User: How can a nanobody grip a patch of strands and loops where charged side chains sit among aromatic and aliphatic ones? My target is mouse Dopamine receptor-interacting protein 1 (Dorip1).

Target: MKTLFEEIKASIKNNYNQDRSFWRPVLPWGGVFTIKAGRKAVSCTPLYVEIRLKNTCTIDGFLMLLYVILNENESFPRELSLHFGREFVDCFLYLMDTYSFTTVKLLWIWDKMEKQQYKSEVHKASLVIDLFGNEHDNFTKNLENLMSTIQGSYCSNWHCPTRVQEDQQRTISINPPQEIPHGNLIRLAVDELFCSKIELCEERGCGGLREFSQRVFCHGAPPFVVLNMQHWKPEDLAYVPYYLDLSDHKYLLEGATLFNKEEHHYSAAFQIDGHWMHYDGLRNVNLILLNKPPEFLLLSSLVYIRATEK

Starting nanobody: EVQLVESGGGLVQPGGSLRLSCAASGLTFSHYGMSWVRQAPGKGLEWVATIAPSGGITEYVDSVRGRFTISRDNAKKSLYLQMNSLRAEDTAVYYCAKGWTEGTYFDYRGQGTLVTVSS

Folding the sequences together gives this model.
């Protein structure tokens, strides 16, 4: 049995060799889990006989990305177990490796989401779980320990009422500059968030200089980072940096999540061997090669993996 | 890989002095604020002092202000803590940490250096 990771790699090869390649390693939207009930001639009926998942697109791309990340480096399962728990990581890998896709979504929902973050109800002997919503509430909120950063600053005016400041961020959100677009805007915006700097103090009447330390990860440089890109345009995908320098580590671009505003639907793209491959669990049975920036898809998140130096 | 190596600890009498050093490698040292934190036997980590990337701005916990001096040499990628008028309550393992650490977050990597203040 091929693992899902091996199927992804084979899809790239088949695309190039045959113009079209089709295989089924991708997570489909939604899911149905059938509960086996013990039955005797006269027995009680369980409250429900299946679990039905709806609107899972907010987690589907990230679950695919997490699987790729966990297979990218032998140390990452161990490192990510510190954040997700050992049992979760082991179970996640097993379920993905065995194509138990609905079960892996249930693992995420029940182990990582709180009940108020999703709707559930029993309808005609089915438990229906509805994940309608957004990426933050359903997935990236659970990365806050991993993504948390802090930047301290001091004002040279020792009478400044805010002489010492800390800026702690639970997510890594970067916004496009408002003025002139040009290449490397994403790298510049990342640098603006992370780099040390000296600026005129913003306190009214202070007049001092405020020195910012370089921003650091609260719990150390993680195996991967997720950049929130909600205000960037689809064409900006063409200018996404291949790597970033964060916290004295090199991070390499792995993928992105994309949002179709009209359909309220998330999809993902993976960068594999210099090419973007589109994953959409609602539409495609395979990864689809992207030859150009997709016109209808907004850039939602970027995912970078920490490079291993050798 | 970021490495922070502390040295200079030892046994000293109350009222004595020690100078701690931290050699840093694997980072762009001049871009980070640096801090000293300490852990007394059986206690949690306590922030001691912080110095801005340029070295121009320093801050101290109240219990050491006026006795300890934090400094740095960006060319040598080194952080220092001059400790004067030492007291028994300064007994601890001292760690250097990168980044802003006035809160509860301490990015430290070394083994620390033990300072024991005893008669």

Expert: It must cover nonpolar surface while finding partners for the polar groups it buries. All structures and outcomes here are predictions rather than measurements. Numbering runs sequentially along each chain, without an antibody scheme. Mutations are always in the binder, and each variant is compared with its parent, the best design so far.

User: What does L27F do in CDR1?

Expert: L27F ranks higher and becomes the parent. Both side chains rest against target D248, and binder H31 gains a hydrogen bond to target Q214. The larger ring may help settle the loop.

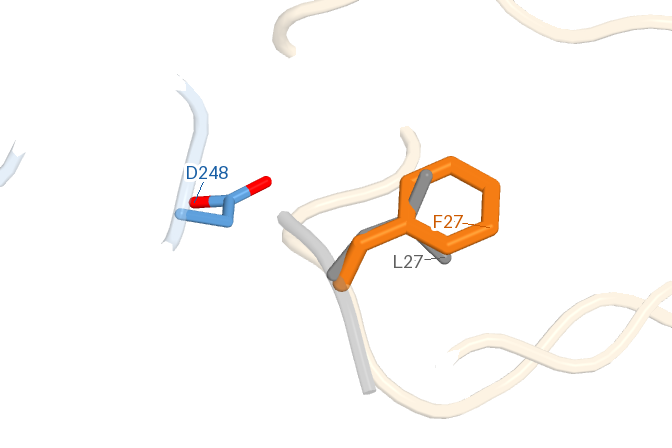
L27F beside target D248, with the old side chain gray, the new one orange and target residues blue. Each close-up shows one of several predicted models, with close polar atoms joined by dashes; the description keeps to bonds found in a majority of the models.

User: And F106A in CDR3?

Expert: F106A is strongly disfavored by the calculation, so F106 stays. The ring has no consistent contact with the target, yet without it the nanobody cannot be placed reliably. Interface contacts do not explain this; the ring may support the binder's own structure.

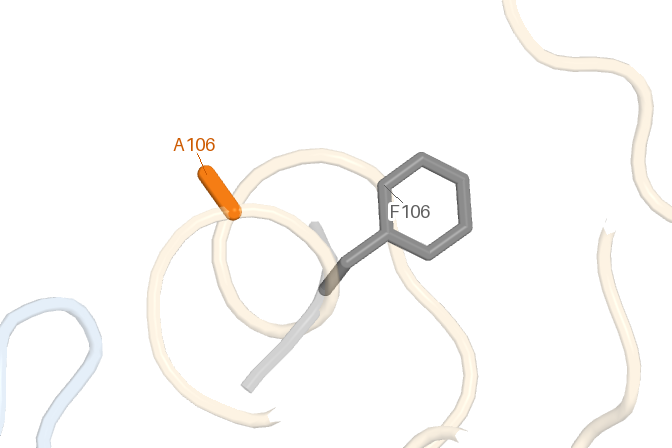
F106A, with the parent overlaid on the variant's pose and no target residue near enough to draw.

User: What about S54N in CDR2?

Expert: S54N ranks far lower and is dropped. Serine hydrogen-bonds to target E211 through both backbone and side chain, while the variant has no dependable binding mode. Asparagine can also donate hydrogen bonds, but may be too long for this spot.

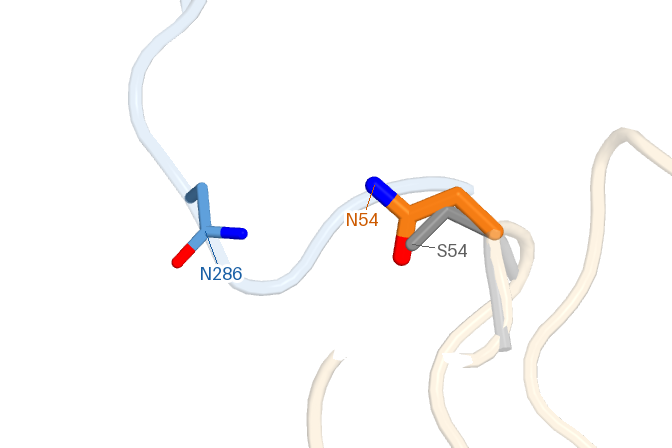
S54N near target N286, with the parent overlaid on the variant's pose.

User: How do G33H and A52Y fare together?

Expert: The pair is computed to be unfavorable, and the parent stands. Originally, the G33 backbone in CDR1 bonds to target S213, and A52 in CDR2 grazes target E211. The variant docks differently, with H33 hydrogen-bonding to target N175 and Y52 against target Q178. The original site probably lacks room for one or both rings.

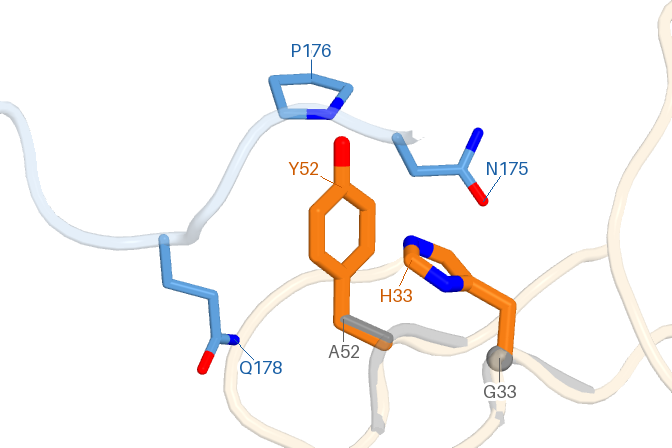
G33H and A52Y with target N175, P176 and Q178, the parent overlaid on the variant's pose.

User: And F27R with Y105M?

Expert: This variant ranks much lower and is set aside. In the parent, F27 meets target D248, while Y105 in CDR3 lies against target I150 and C218 and hydrogen-bonds to Q168. With both aromatics replaced, no convincing complex emerges, and their effects cannot be separated.

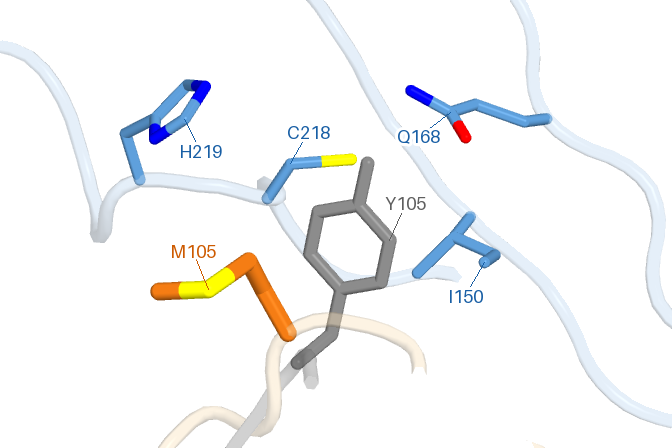
Y105M with target I150, Q168, C218 and H219.

User: What happens with A52T and I57R, both in CDR2?

Expert: The calculation strongly disfavors them, so neither is kept. The parent's A52 brushes target E211, and its I57 covers target Y154 and S156; the variant's placement is uncertain. Branched threonine might crowd the loop, or arginine might suit that surface less than a hydrophobic side chain.

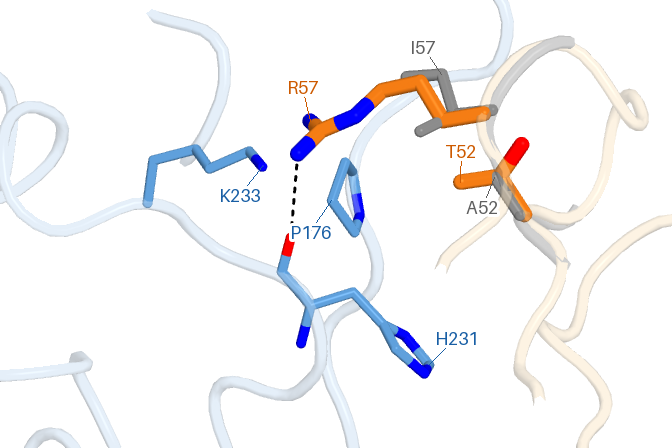
I57R and A52T with target P176, H231 and K233, the parent overlaid on the variant's pose.

User: What about A52S with E102P?

Expert: This pair is favored, and both mutations join the parent. Where alanine only grazed target E211, serine packs against it and adds a hydrogen bond with little extra bulk. In CDR3, proline trades a faint contact with target E166 for one with V164, removing a negative charge near an acid. Binder Y105 also gains contact with target V216. Either mutation could account for the gain.

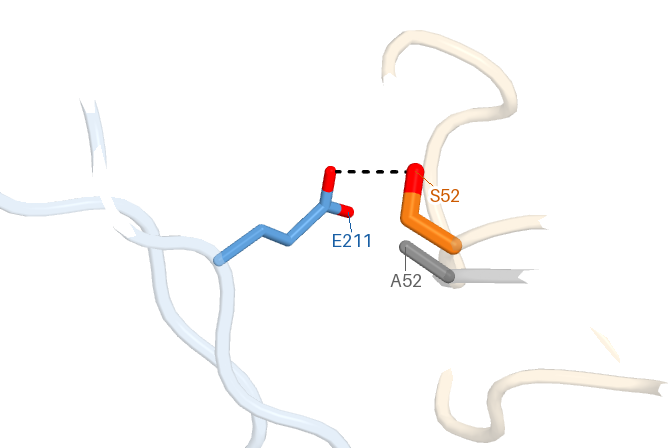
A52S beside target E211.

User: How does E59F do in CDR2?

Expert: E59F is computed to be highly unfavorable and is discarded. Glutamate forms a salt bridge with target R163, whereas phenylalanine only rests against target Y154, R163 and V164. Binder T28 and Y32 also lose contacts with target D248. Despite some gains elsewhere, packing seems a poor substitute for the charge pair.

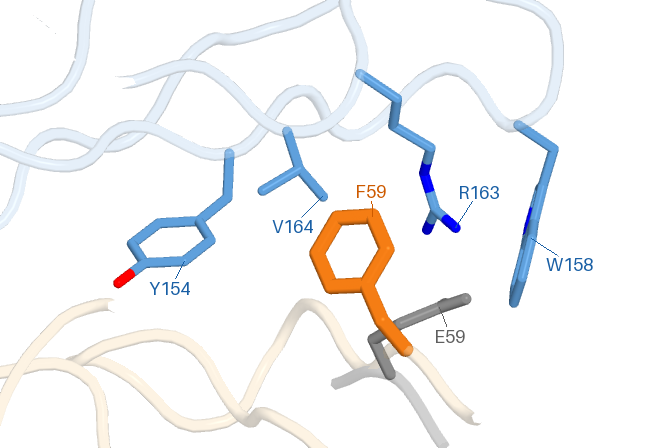
E59F with target Y154, W158, R163 and V164.

User: And F27Y with P102E?

Expert: Together they rank far lower, leaving the parent unchanged. Its F27 and P102 only skim target D248 and V164, respectively, yet the variant finds no reliable pose. Such light contacts explain little, though the added hydroxyl, restored charge or greater loop flexibility could matter.

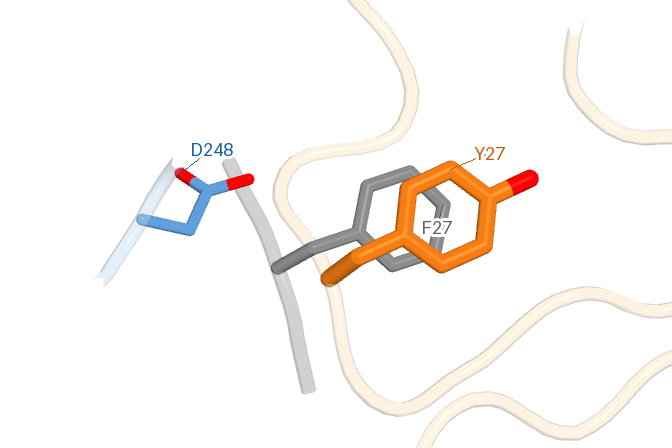
F27Y beside target D248.

User: What does T101S do in CDR3?

Expert: T101S is disfavored, so threonine remains. Serine keeps the hydrogen bond to target E166 but no longer packs against it. Binder T28, T50 and Y105 also lose contacts, although W100 reaches target V216. Threonine's methyl group plausibly helps seat the loop.

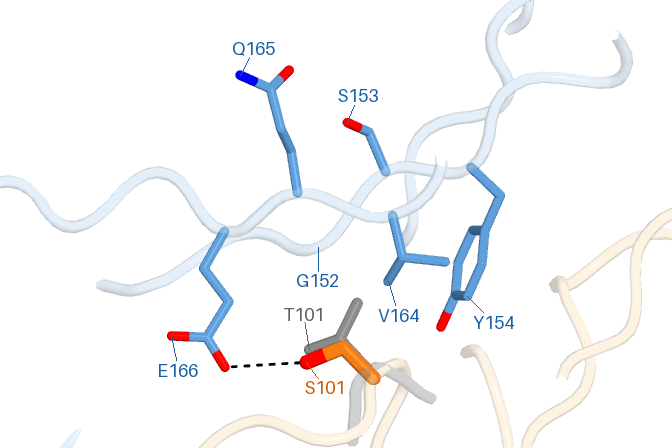
T101S with target residues including Y154, V164 and E166.

User: What about H31Q with P102E?

Expert: The combination is computed to be very unfavorable and is not retained. In CDR1, glutamine preserves the backbone pairing and packing with target Q214 but loses histidine's additional hydrogen bond. Binder E102 has no stable contact, where proline brushed target V164. P102E appears in two much lower-ranked variants, which casts suspicion on it, but neither isolates it.

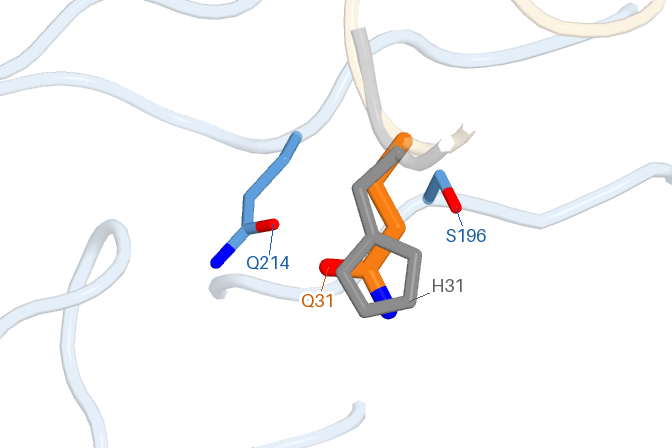
H31Q with target S196 and Q214.

User: How does E59D compare?

Expert: E59D ranks far higher and is carried forward. Aspartate keeps the salt bridge to target R163 and adds packing against target Y154 and W158. In CDR3, the G103 backbone gains a hydrogen bond to target E166 and T104 meets target I150, though Y105 leaves target V216. Taken with E59F, this suggests that the position needs negative charge and that a shorter acid allows a closer fit.

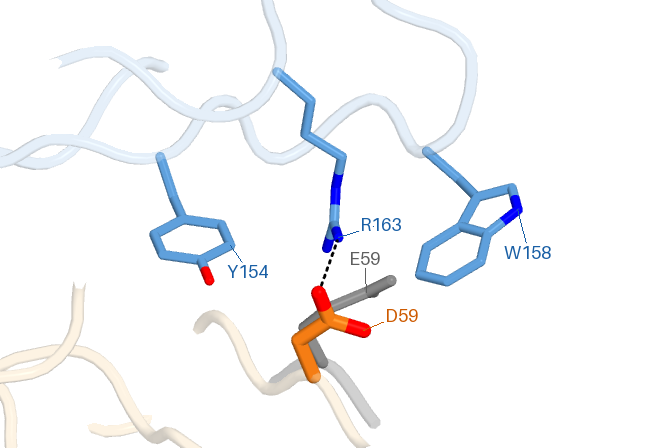
E59D with target Y154, W158 and R163.

User: And Y32I with P102H?

Expert: That variant ranks lower, so the parent holds. In CDR1, Y32 lies against target Q214, V216 and D248 and hydrogen-bonds to D248; isoleucine only skims target S213, Q214 and V216. Binder H102 contacts target V164 more fully than proline does. Losing tyrosine's reach and hydroxyl may outweigh that, but the effects are entangled.

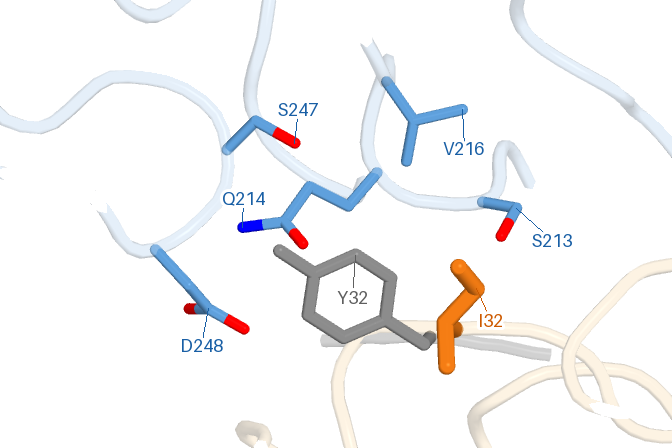
Y32I with target S213, Q214, V216, S247 and D248.

User: What do G33T and W100N do?

Expert: They are heavily disfavored, and neither is adopted. The parent's G33 bonds through its backbone to target S213, while W100 in CDR3 spans target G152 to Y154 and E211 to S213. The variant has no trustworthy docking position. Asparagine probably cannot cover so much surface, and threonine may crowd the backbone contact; either could be responsible.

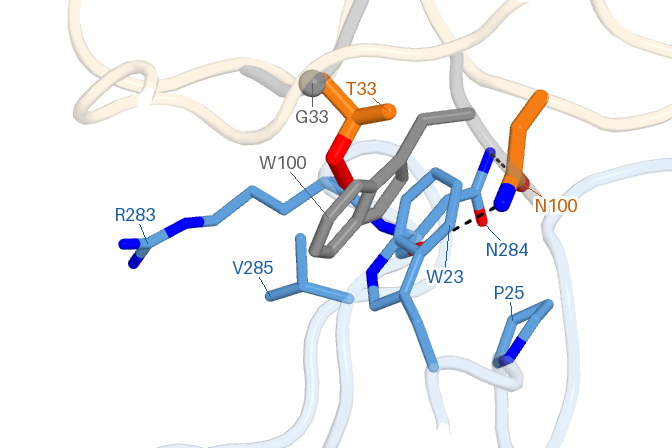
W100N and G33T with target W23, P25, R283, N284 and V285, the parent overlaid on the variant's pose.

User: Which design ranks highest overall?

Expert: The one carrying L27F, A52S, E59D and E102P. It ranks far above the start, and its interface is predicted with confidence.

Its sequence: EVQLVESGGGLVQPGGSLRLSCAASGFTFSHYGMSWVRQAPGKGLEWVATISPSGGITDYVDSVRGRFTISRDNAKKSLYLQMNSLRAEDTAVYYCAKGWTPGTYFDYRGQGTLVTVSS

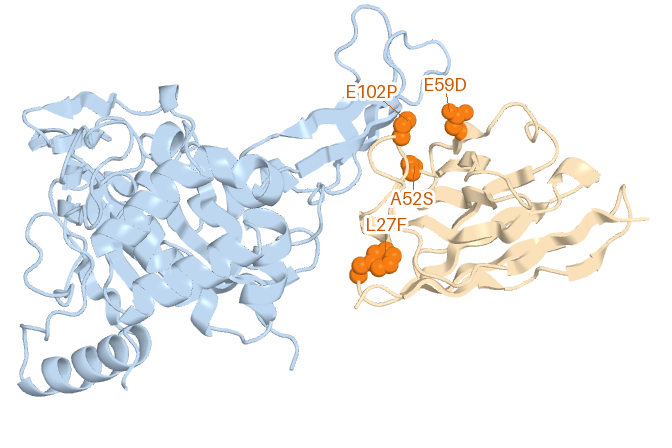
The whole final complex, with the target pale blue, the binder pale orange and side chains that differ from the start as orange spheres.

User: What does this target want from a binder?

Expert: The predictions favor compact polar side chains facing the target's charges, arranged around broad aromatic packing. Single mutations support aspartate at binder position 59 for target R163, serine at 54 for target E211, threonine at 101 for target E166, and phenylalanine at 27 beside target D248. They also support keeping binder F106, despite its lack of steady target contact.

Paired mutations and modelled contacts argue more tentatively for binder W100 across the target's strands, I57 against target Y154, and H31 and Y32 around target Q214. They likewise point to small residues at binder positions 33 and 52 and proline at 102.

The calculations discourage replacing the acid at binder position 59 with a ring, lengthening S54 or trimming T101. With less certainty, they also disfavor bulk at 33 and 52, glutamate at 102, and removing the aromatics at 32 and 100.